Target, the FMN reductase (NADH) RutF from Acetobacteraceae: MNNVIAPFGYNASDEAAVSVDTFRNGMAALPGAVTVVTTDGPHGPHGFTASAVCSVSDTPPTLLVCINRTTSAHPYILKHGVLAINVLHEAQHELSNTFSSRSRSMAERFAAGKWHAGLTGAPVLDDALVSFDCRIREIRDVGTHTIVIAHVVDVTVGNDDVRPALVWFNRQYSRVTPK

Starting design, a 66-residue minibinder: ENYSGYSEEEKEEVKAEILEDYKFKLKLAEGAYERSKKHGGKMTEEDLKKMQEKALKMYEDMMKEV

Computed backbone of the complex, before any changes:
């Protein structure tokens, strides 16, 4: 069997990585759009609050989301193979709190919003800034997280595109309005 | 999905969860239809019926396992 070498010549044993605390403090200064990631299928509806979402390509339309493997929704997103990314506006911070609370059941989480089925069957939030309805194409585990690469099959834009986006910055909610 | 070790009370709780999942899937289907009508979408009554039938089939299949 071939020896697998990292594409950039980096060997993980060559250099100590930065400490977890230093890394987390640095990442806290990187503002992130707040989203609620949802799925539905044979195992029922599941969802969680996420900010690790990134555009990958427009040809084909592709995004990624990084999902902590300890998140309760993780196995069901992978089993269902579909997800929606619901981008929140500033007035939806309580919905964000609800979907990040480990003490809230999935029934309690979904009751905090109004939803409709996307083309994939994933729950799409009725009043998001924008929602991306997706089918999973690839996954890759990296440390504590799974990178999920997904093809966007539909986009739903909310009623008013000028509403301030909900942002997570320095461990607090903030908001962003276009100038 | 092995419920053979469950008490009758535990089985009734599982059935209630399956019913609530079914009801939620019906709300999602109706929401998609109403949004399509409101915003000039292409979803037909036949499309709604297909989604409702799929949800019912899933409910029936899951109830058979309890």
């Amino acid at each position: 069997m071939n020896n697998v070498i990292a594409p950039f010549g980096y060997n993980a044993s060559d250099e100590a990585a930065v400490s977890v605390d230093t890394f987390r403090n640095g990442m806290a200064a990187l503002p992130g759009a707040v989203t609620v990631v949802t799925t539905d299928g044979p195992h029922g509806p599941h969802g969680f609050t996420a900010s690790a979402v990134c555009s990958v390509s427009d040809t084909p339309p592709t995004l990624l989301v990084c999902i902590n493997r300890t998140t309760s929704a993780h196995p069901y997103i992978l089993k269902h193979g579909v997800l929606a990314i619901n981008v929140l506006h500033e007035a939806q911070h309580e919905l964000s709190n609800t979907f990040s609370s480990r003490s809230r059941s999935m029934a309690e989480r979904f009751a905090a919003g109004k939803w409709h089925a996307g083309l994939t069957g994933a729950p799409v939030l009725d009043d998001a800034l924008v929602s991306f309805d997706c089918r999973i194409r690839e996954i890759r585990d990296v440390g504590t997280h799974t990178i999920v690469i997904a093809h966007v099959v539909d986009v739903t834009v909310g009623n008013d595109d000028v509403r301030p986006a909900l942002v997570w910055f320095n461990r607090q909610y903030s908001r962003v309005t276009p100038k | 999905e092995n419920y053979s070790g469950y008490s009758e009370e535990e089985k009734e709780e599982v059935k209630a969860e399956i019913l609530e999942d079914y009801k939620f899937k019906l709300k999602l289907a109706e929401g998609a239809y109403e949004r399509s009508k409101k915003h000039g979408g292409k979803m037909t009554e036949e499309d709604l019926k297909k989604m409702q039938e799929k949800a019912l089939k899933m409910y029936e299949d899951m109830m058979k396992e309890v």

The site on RutF has two parts: a glycine- and proline-rich loop from D40 to P45, and a neighbouring surface formed by strand residues W115, H116, A117 and P123, with F110 and D126 nearby. The binder's first helix spans both. Its D21 and K25 meet the loop, F24 rests against target P45, F110 and P123, and L28 and R35 lie along the strands. All structures and binding effects described here come from computation, and none has been measured.

## Round 1: R35L

Binder R35, which leans on target H116 and hydrogen-bonds to the D126 backbone, becomes leucine. The mutation is predicted to impair binding severely, and no reliable complex emerges. Leucine probably lacks the reach and polarity this edge of the site needs.

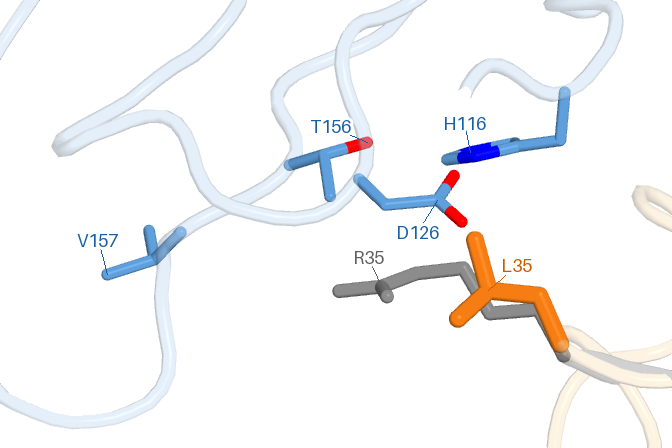
R35L overlaid on the earlier pose, with the old side chain gray, the new one orange and target residues, including H116 and D126, blue. These views use one predicted model apiece and draw its polar contacts as dashes; the text counts only contacts that most of the models share.

## Round 2: L28H

Histidine replaces binder L28, which nestles among target W115, H116, A117 and P123 and shares a backbone hydrogen bond with A117. Computed binding goes down sharply, leaving the binder's placement uncertain. A flat, polar ring seems poorly suited to this largely nonpolar patch.

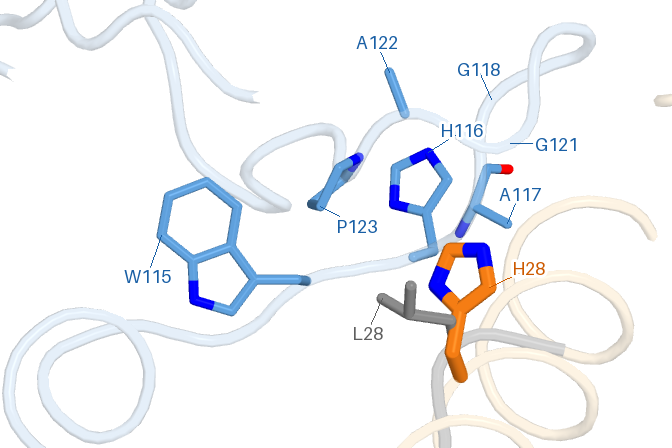
L28H on the earlier pose, near target W115, H116, A117 and P123.

## Round 3: L28N

The same leucine, set against target W115 and P123, is changed to asparagine. By the model, this variant is far less likely to bind, and it has no dependable docked position. Asparagine branches much as leucine does, which suggests that shape cannot substitute for a hydrocarbon surface.

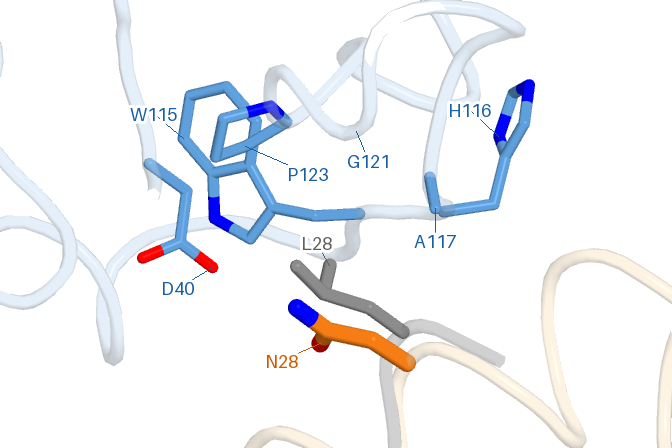
L28N on the earlier pose, beside target W115, A117 and P123.

## Round 4: L28Q

Glutamine, a longer amide, now takes the place of L28 against the target strands. This is expected to reduce affinity greatly, and again the complex is unresolved. All three polar replacements point to a cost for burying polar atoms here, and the starting sequence remains the working design.

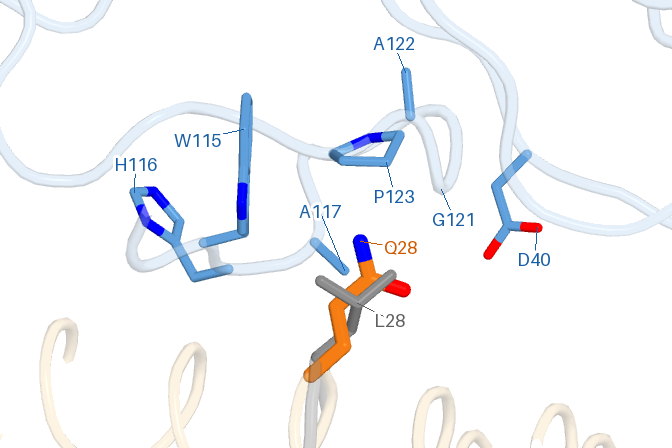
L28Q on the earlier pose, among target W115, H116, A117 and P123.

## Round 5: G31N

Binder G31, in the first helix, only grazes target W115 and H116 and is mutated to asparagine. Computed binding goes up, and G31N enters the working design.

N31 hydrogen-bonds to the W115 backbone and packs against H116. Elsewhere, binder K25 gains packing with target G41, while R35 loses its hydrogen bond to target D126. The likely benefit is that a short amide reaches a backbone group that glycine left unused.

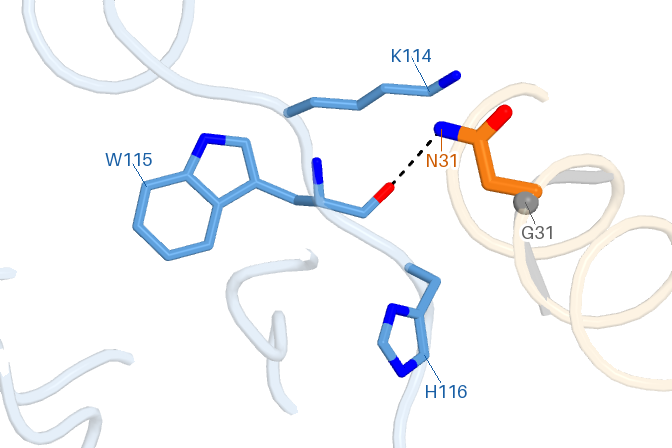
G31N beside target K114, W115 and H116.

## Round 6: A32I

The adjacent binder residue, A32, lightly brushes target H116 and A117 and becomes isoleucine. A large drop in computed binding follows, with no trustworthy arrangement of the chains. The branched side chain may crowd a spot where helix and strand run close together.

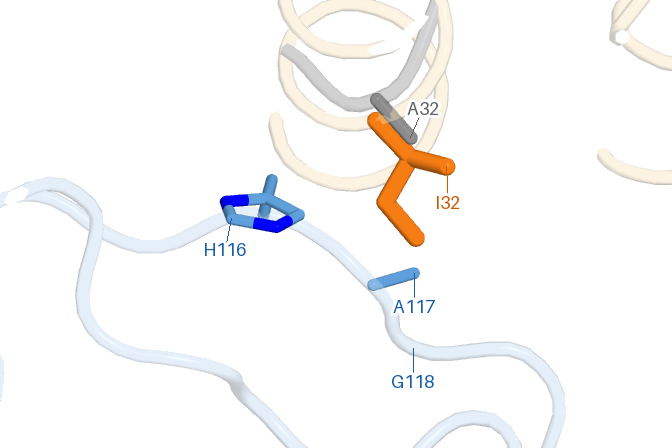
A32I on the earlier pose, facing target H116, A117 and G118.

## Round 7: N31L

Leucine replaces binder N31, which bonds to the target's W115 backbone and touches H116. The change is predicted to impair binding heavily, and the model cannot place the binder with confidence. Leucine is similar in size but cannot form the side-chain hydrogen bond, a plausible cause.

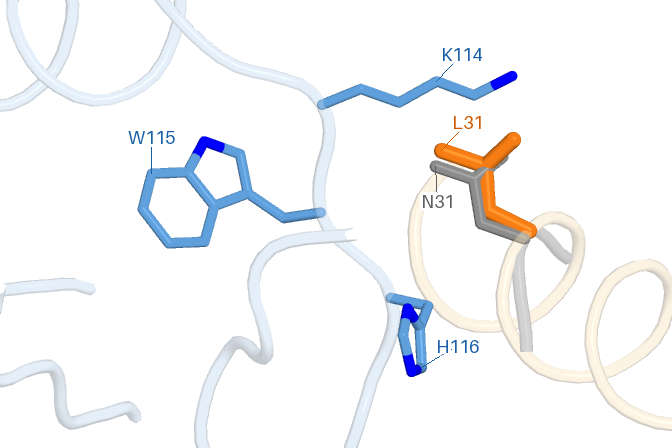
N31L on the earlier pose, near target K114, W115 and H116.

## Round 8: K25N

Binder K25 lies against the target loop, forming a salt bridge with D40 and a hydrogen bond to the G41 backbone. Its mutation to asparagine is expected to reduce affinity steeply. No credible complex results, presumably because a short, neutral amide supplies neither lysine's charge nor its reach.

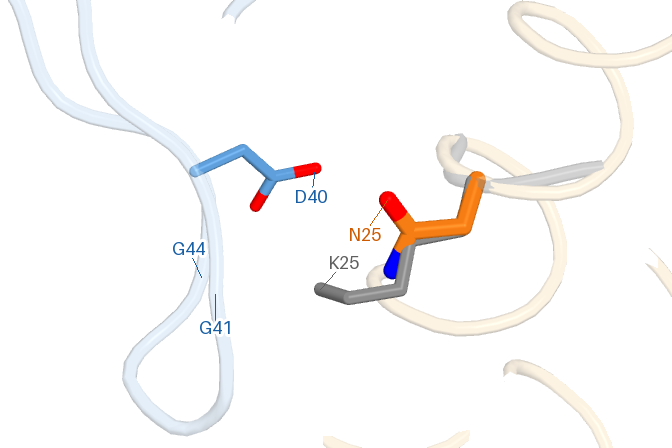
K25N on the earlier pose, with target D40, G41 and G44.

## Round 9: A32V

Valine is substituted for binder A32, at its marginal contact with target H116 and A117. The model finds binding much less likely and settles on no clear pose. Valine and isoleucine both add bulk and favor helices less than alanine does, and either property could explain their results.

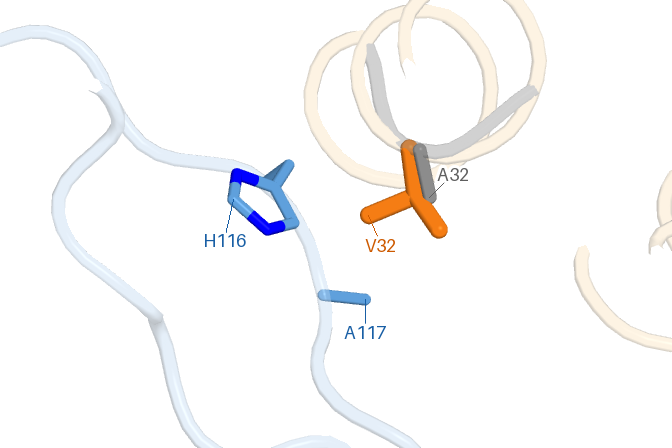
A32V on the earlier pose, next to target H116 and A117.

## Round 10: E1Q

E1, in the binder's N-terminal loop, makes only faint contact with target H43 and becomes glutamine. Computed binding falls a long way, and the docking becomes uncertain. The lost negative charge may matter, but so slight a contact does not explain the size of the effect.

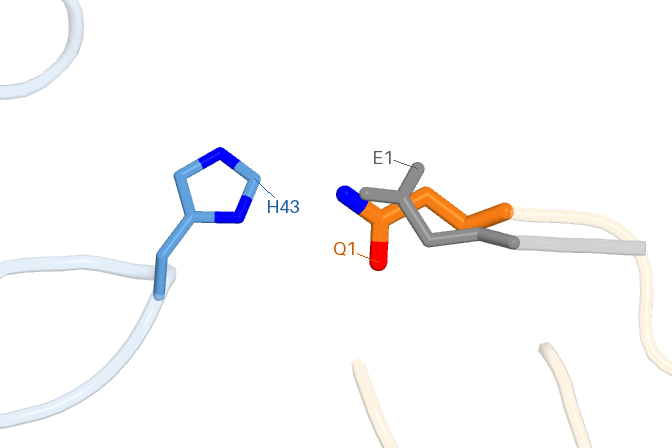
E1Q on the earlier pose, near target H43.

## Round 11: N31A

Binder N31, the partner of target W115 and H116, is trimmed to alanine. This is predicted to impair binding greatly, with no convincing pose. Like leucine, alanine removes the amide. Since glycine does allow a complex, a nonpolar side chain may take up room here without repaying it with a hydrogen bond.

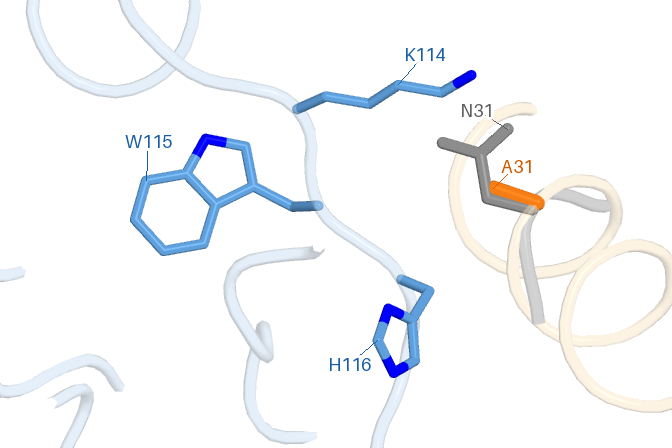
N31A on the earlier pose, alongside target K114, W115 and H116.

## Round 12: A29E

Glutamate replaces binder A29, a first-helix residue that scarcely reaches target A117. The variant is far less likely to bind, by the model, and cannot be positioned reliably. A larger, charged group may be hard to accommodate beside the patch that holds L28.

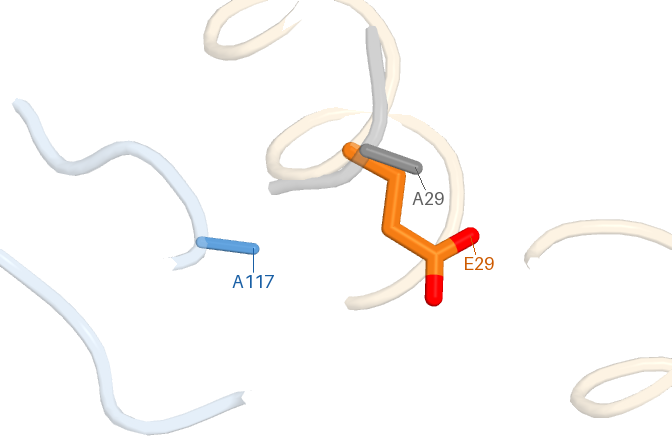
A29E on the earlier pose, by target A117.

## Round 13: E1T

Binder E1, with its glancing approach to target H43, is changed to threonine. The mutation is expected to reduce affinity substantially. A complex is still modelled, but T1 has no persistent target contact and binder K25 loses its packing against target G41. Both replacements of E1 remove a negative charge, hinting at an electrostatic role.

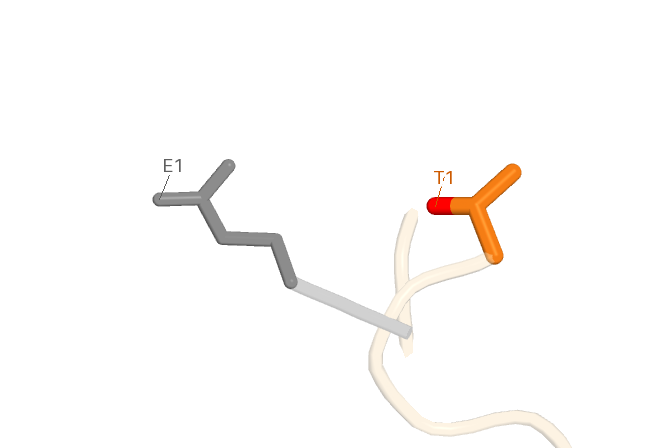
E1T, with the old binder laid onto the new pose and no target residue close enough to draw.

## Round 14: K15R

Binder K15 sits in the first helix without lasting contact with the target and becomes arginine. The substitution is predicted to improve binding, so it joins G31N in the working design. R15 also has no stable partner on the target, although binder E1 gains a hydrogen bond to target H43. The benefit appears indirect, and its mechanism is unclear.

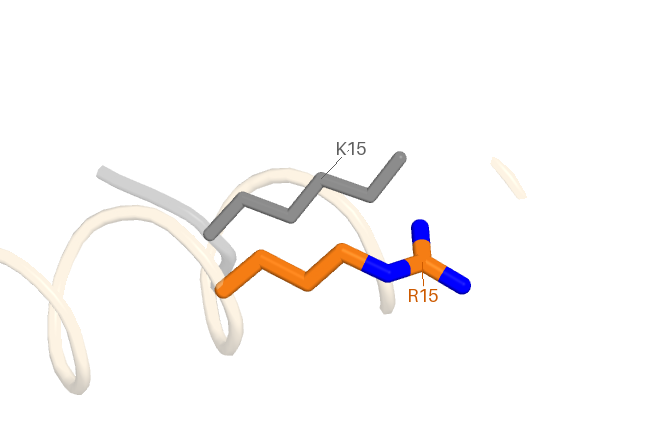
K15R, with no target residue near enough to be shown.

## Round 15: D21N

Binder D21, which rests on target G44 and P45 in the working design, is converted to asparagine. Computed binding rises sharply, and the mutation is carried forward.

N21 packs against G44 alone, so added contacts do not account for the gain. A neutral amide probably costs less than a carboxylate to shield from water against this loop, and it may also relieve repulsion from target D40.

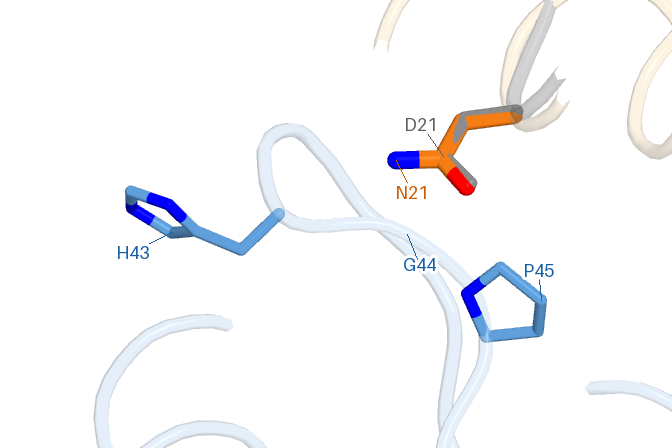
D21N against target H43, G44 and P45.

## Round 16: M58H

Histidine replaces M58, which extends from the binder's second helix to target G41 and P42. This is expected to reduce affinity, and methionine is kept.

H58 touches P42 and hydrogen-bonds to its backbone, and binder F24 gains contact with target W115. However, K25 no longer packs against target D40 and G41, nor R35 against target D126. The new bond seemingly fails to make up for the fit that flexible methionine allows.

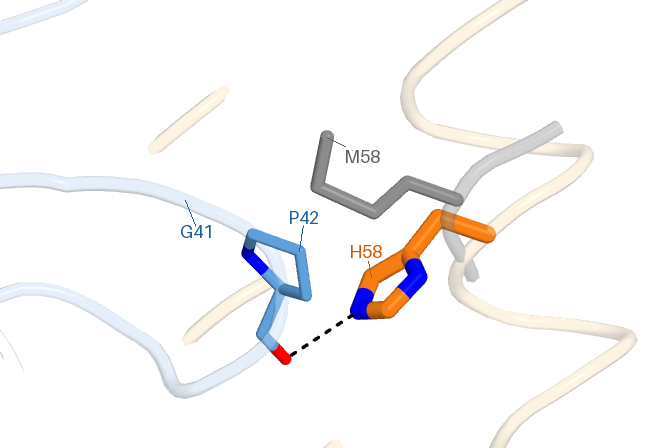
M58H beside target G41 and P42.

## Round 17: N2D

Binder N2, a loop residue with no sustained target contact, becomes aspartate. Computed binding is essentially unchanged, and the working design keeps asparagine. D2 likewise stays clear of the target, consistent with a position facing solvent.

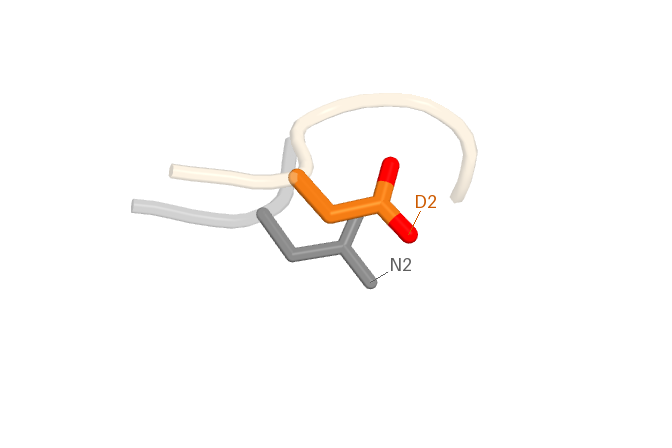
N2D, with no target residue within drawing range.

## The resulting design and its interface

The best design overall carries K15R, D21N and G31N and is predicted to bind far better than the start: ENYSGYSEEEKEEVRAEILENYKFKLKLAENAYERSKKHGGKMTEEDLKKMQEKALKMYEDMMKEV

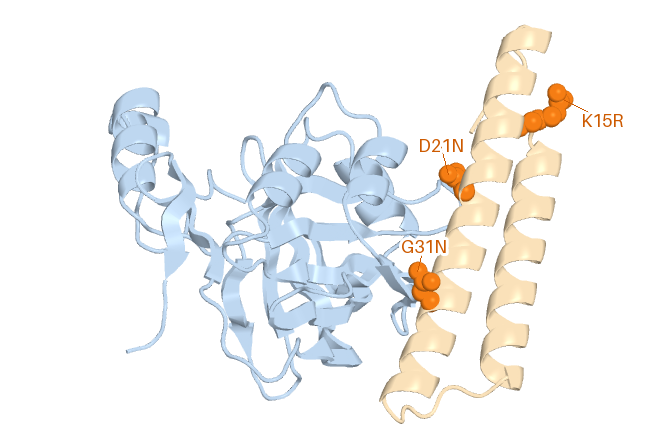
The whole final complex, with the target pale blue, the binder pale orange and the side chains of K15R, D21N and G31N as orange spheres.

The predictions favor a helix with a nonpolar centre: an aromatic ring at binder position 24 against target P45, F110 and P123, and leucine at 28 among W115, H116, A117 and P123. Polar residues flank this centre. Toward the target loop, the preference is for neutral asparagine at 21 and for lysine at 25, which pairs with D40. Toward the strands, it is for asparagine at 31, bonded to the W115 backbone, and arginine at 35, which now hydrogen-bonds to H116. Binder M58 and M62 cover target P42 from the second helix, while glutamate at 1 and arginine at 15 are favored for less evident reasons.

The same predictions argue against polar residues at 28, nonpolar replacements at 31 or 35, and loss of the charge at 1 or 25. They also disfavor trading the small alanines for glutamate at 29 or a branched side chain at 32, and exchanging methionine at 58 for histidine, even though histidine adds a hydrogen bond.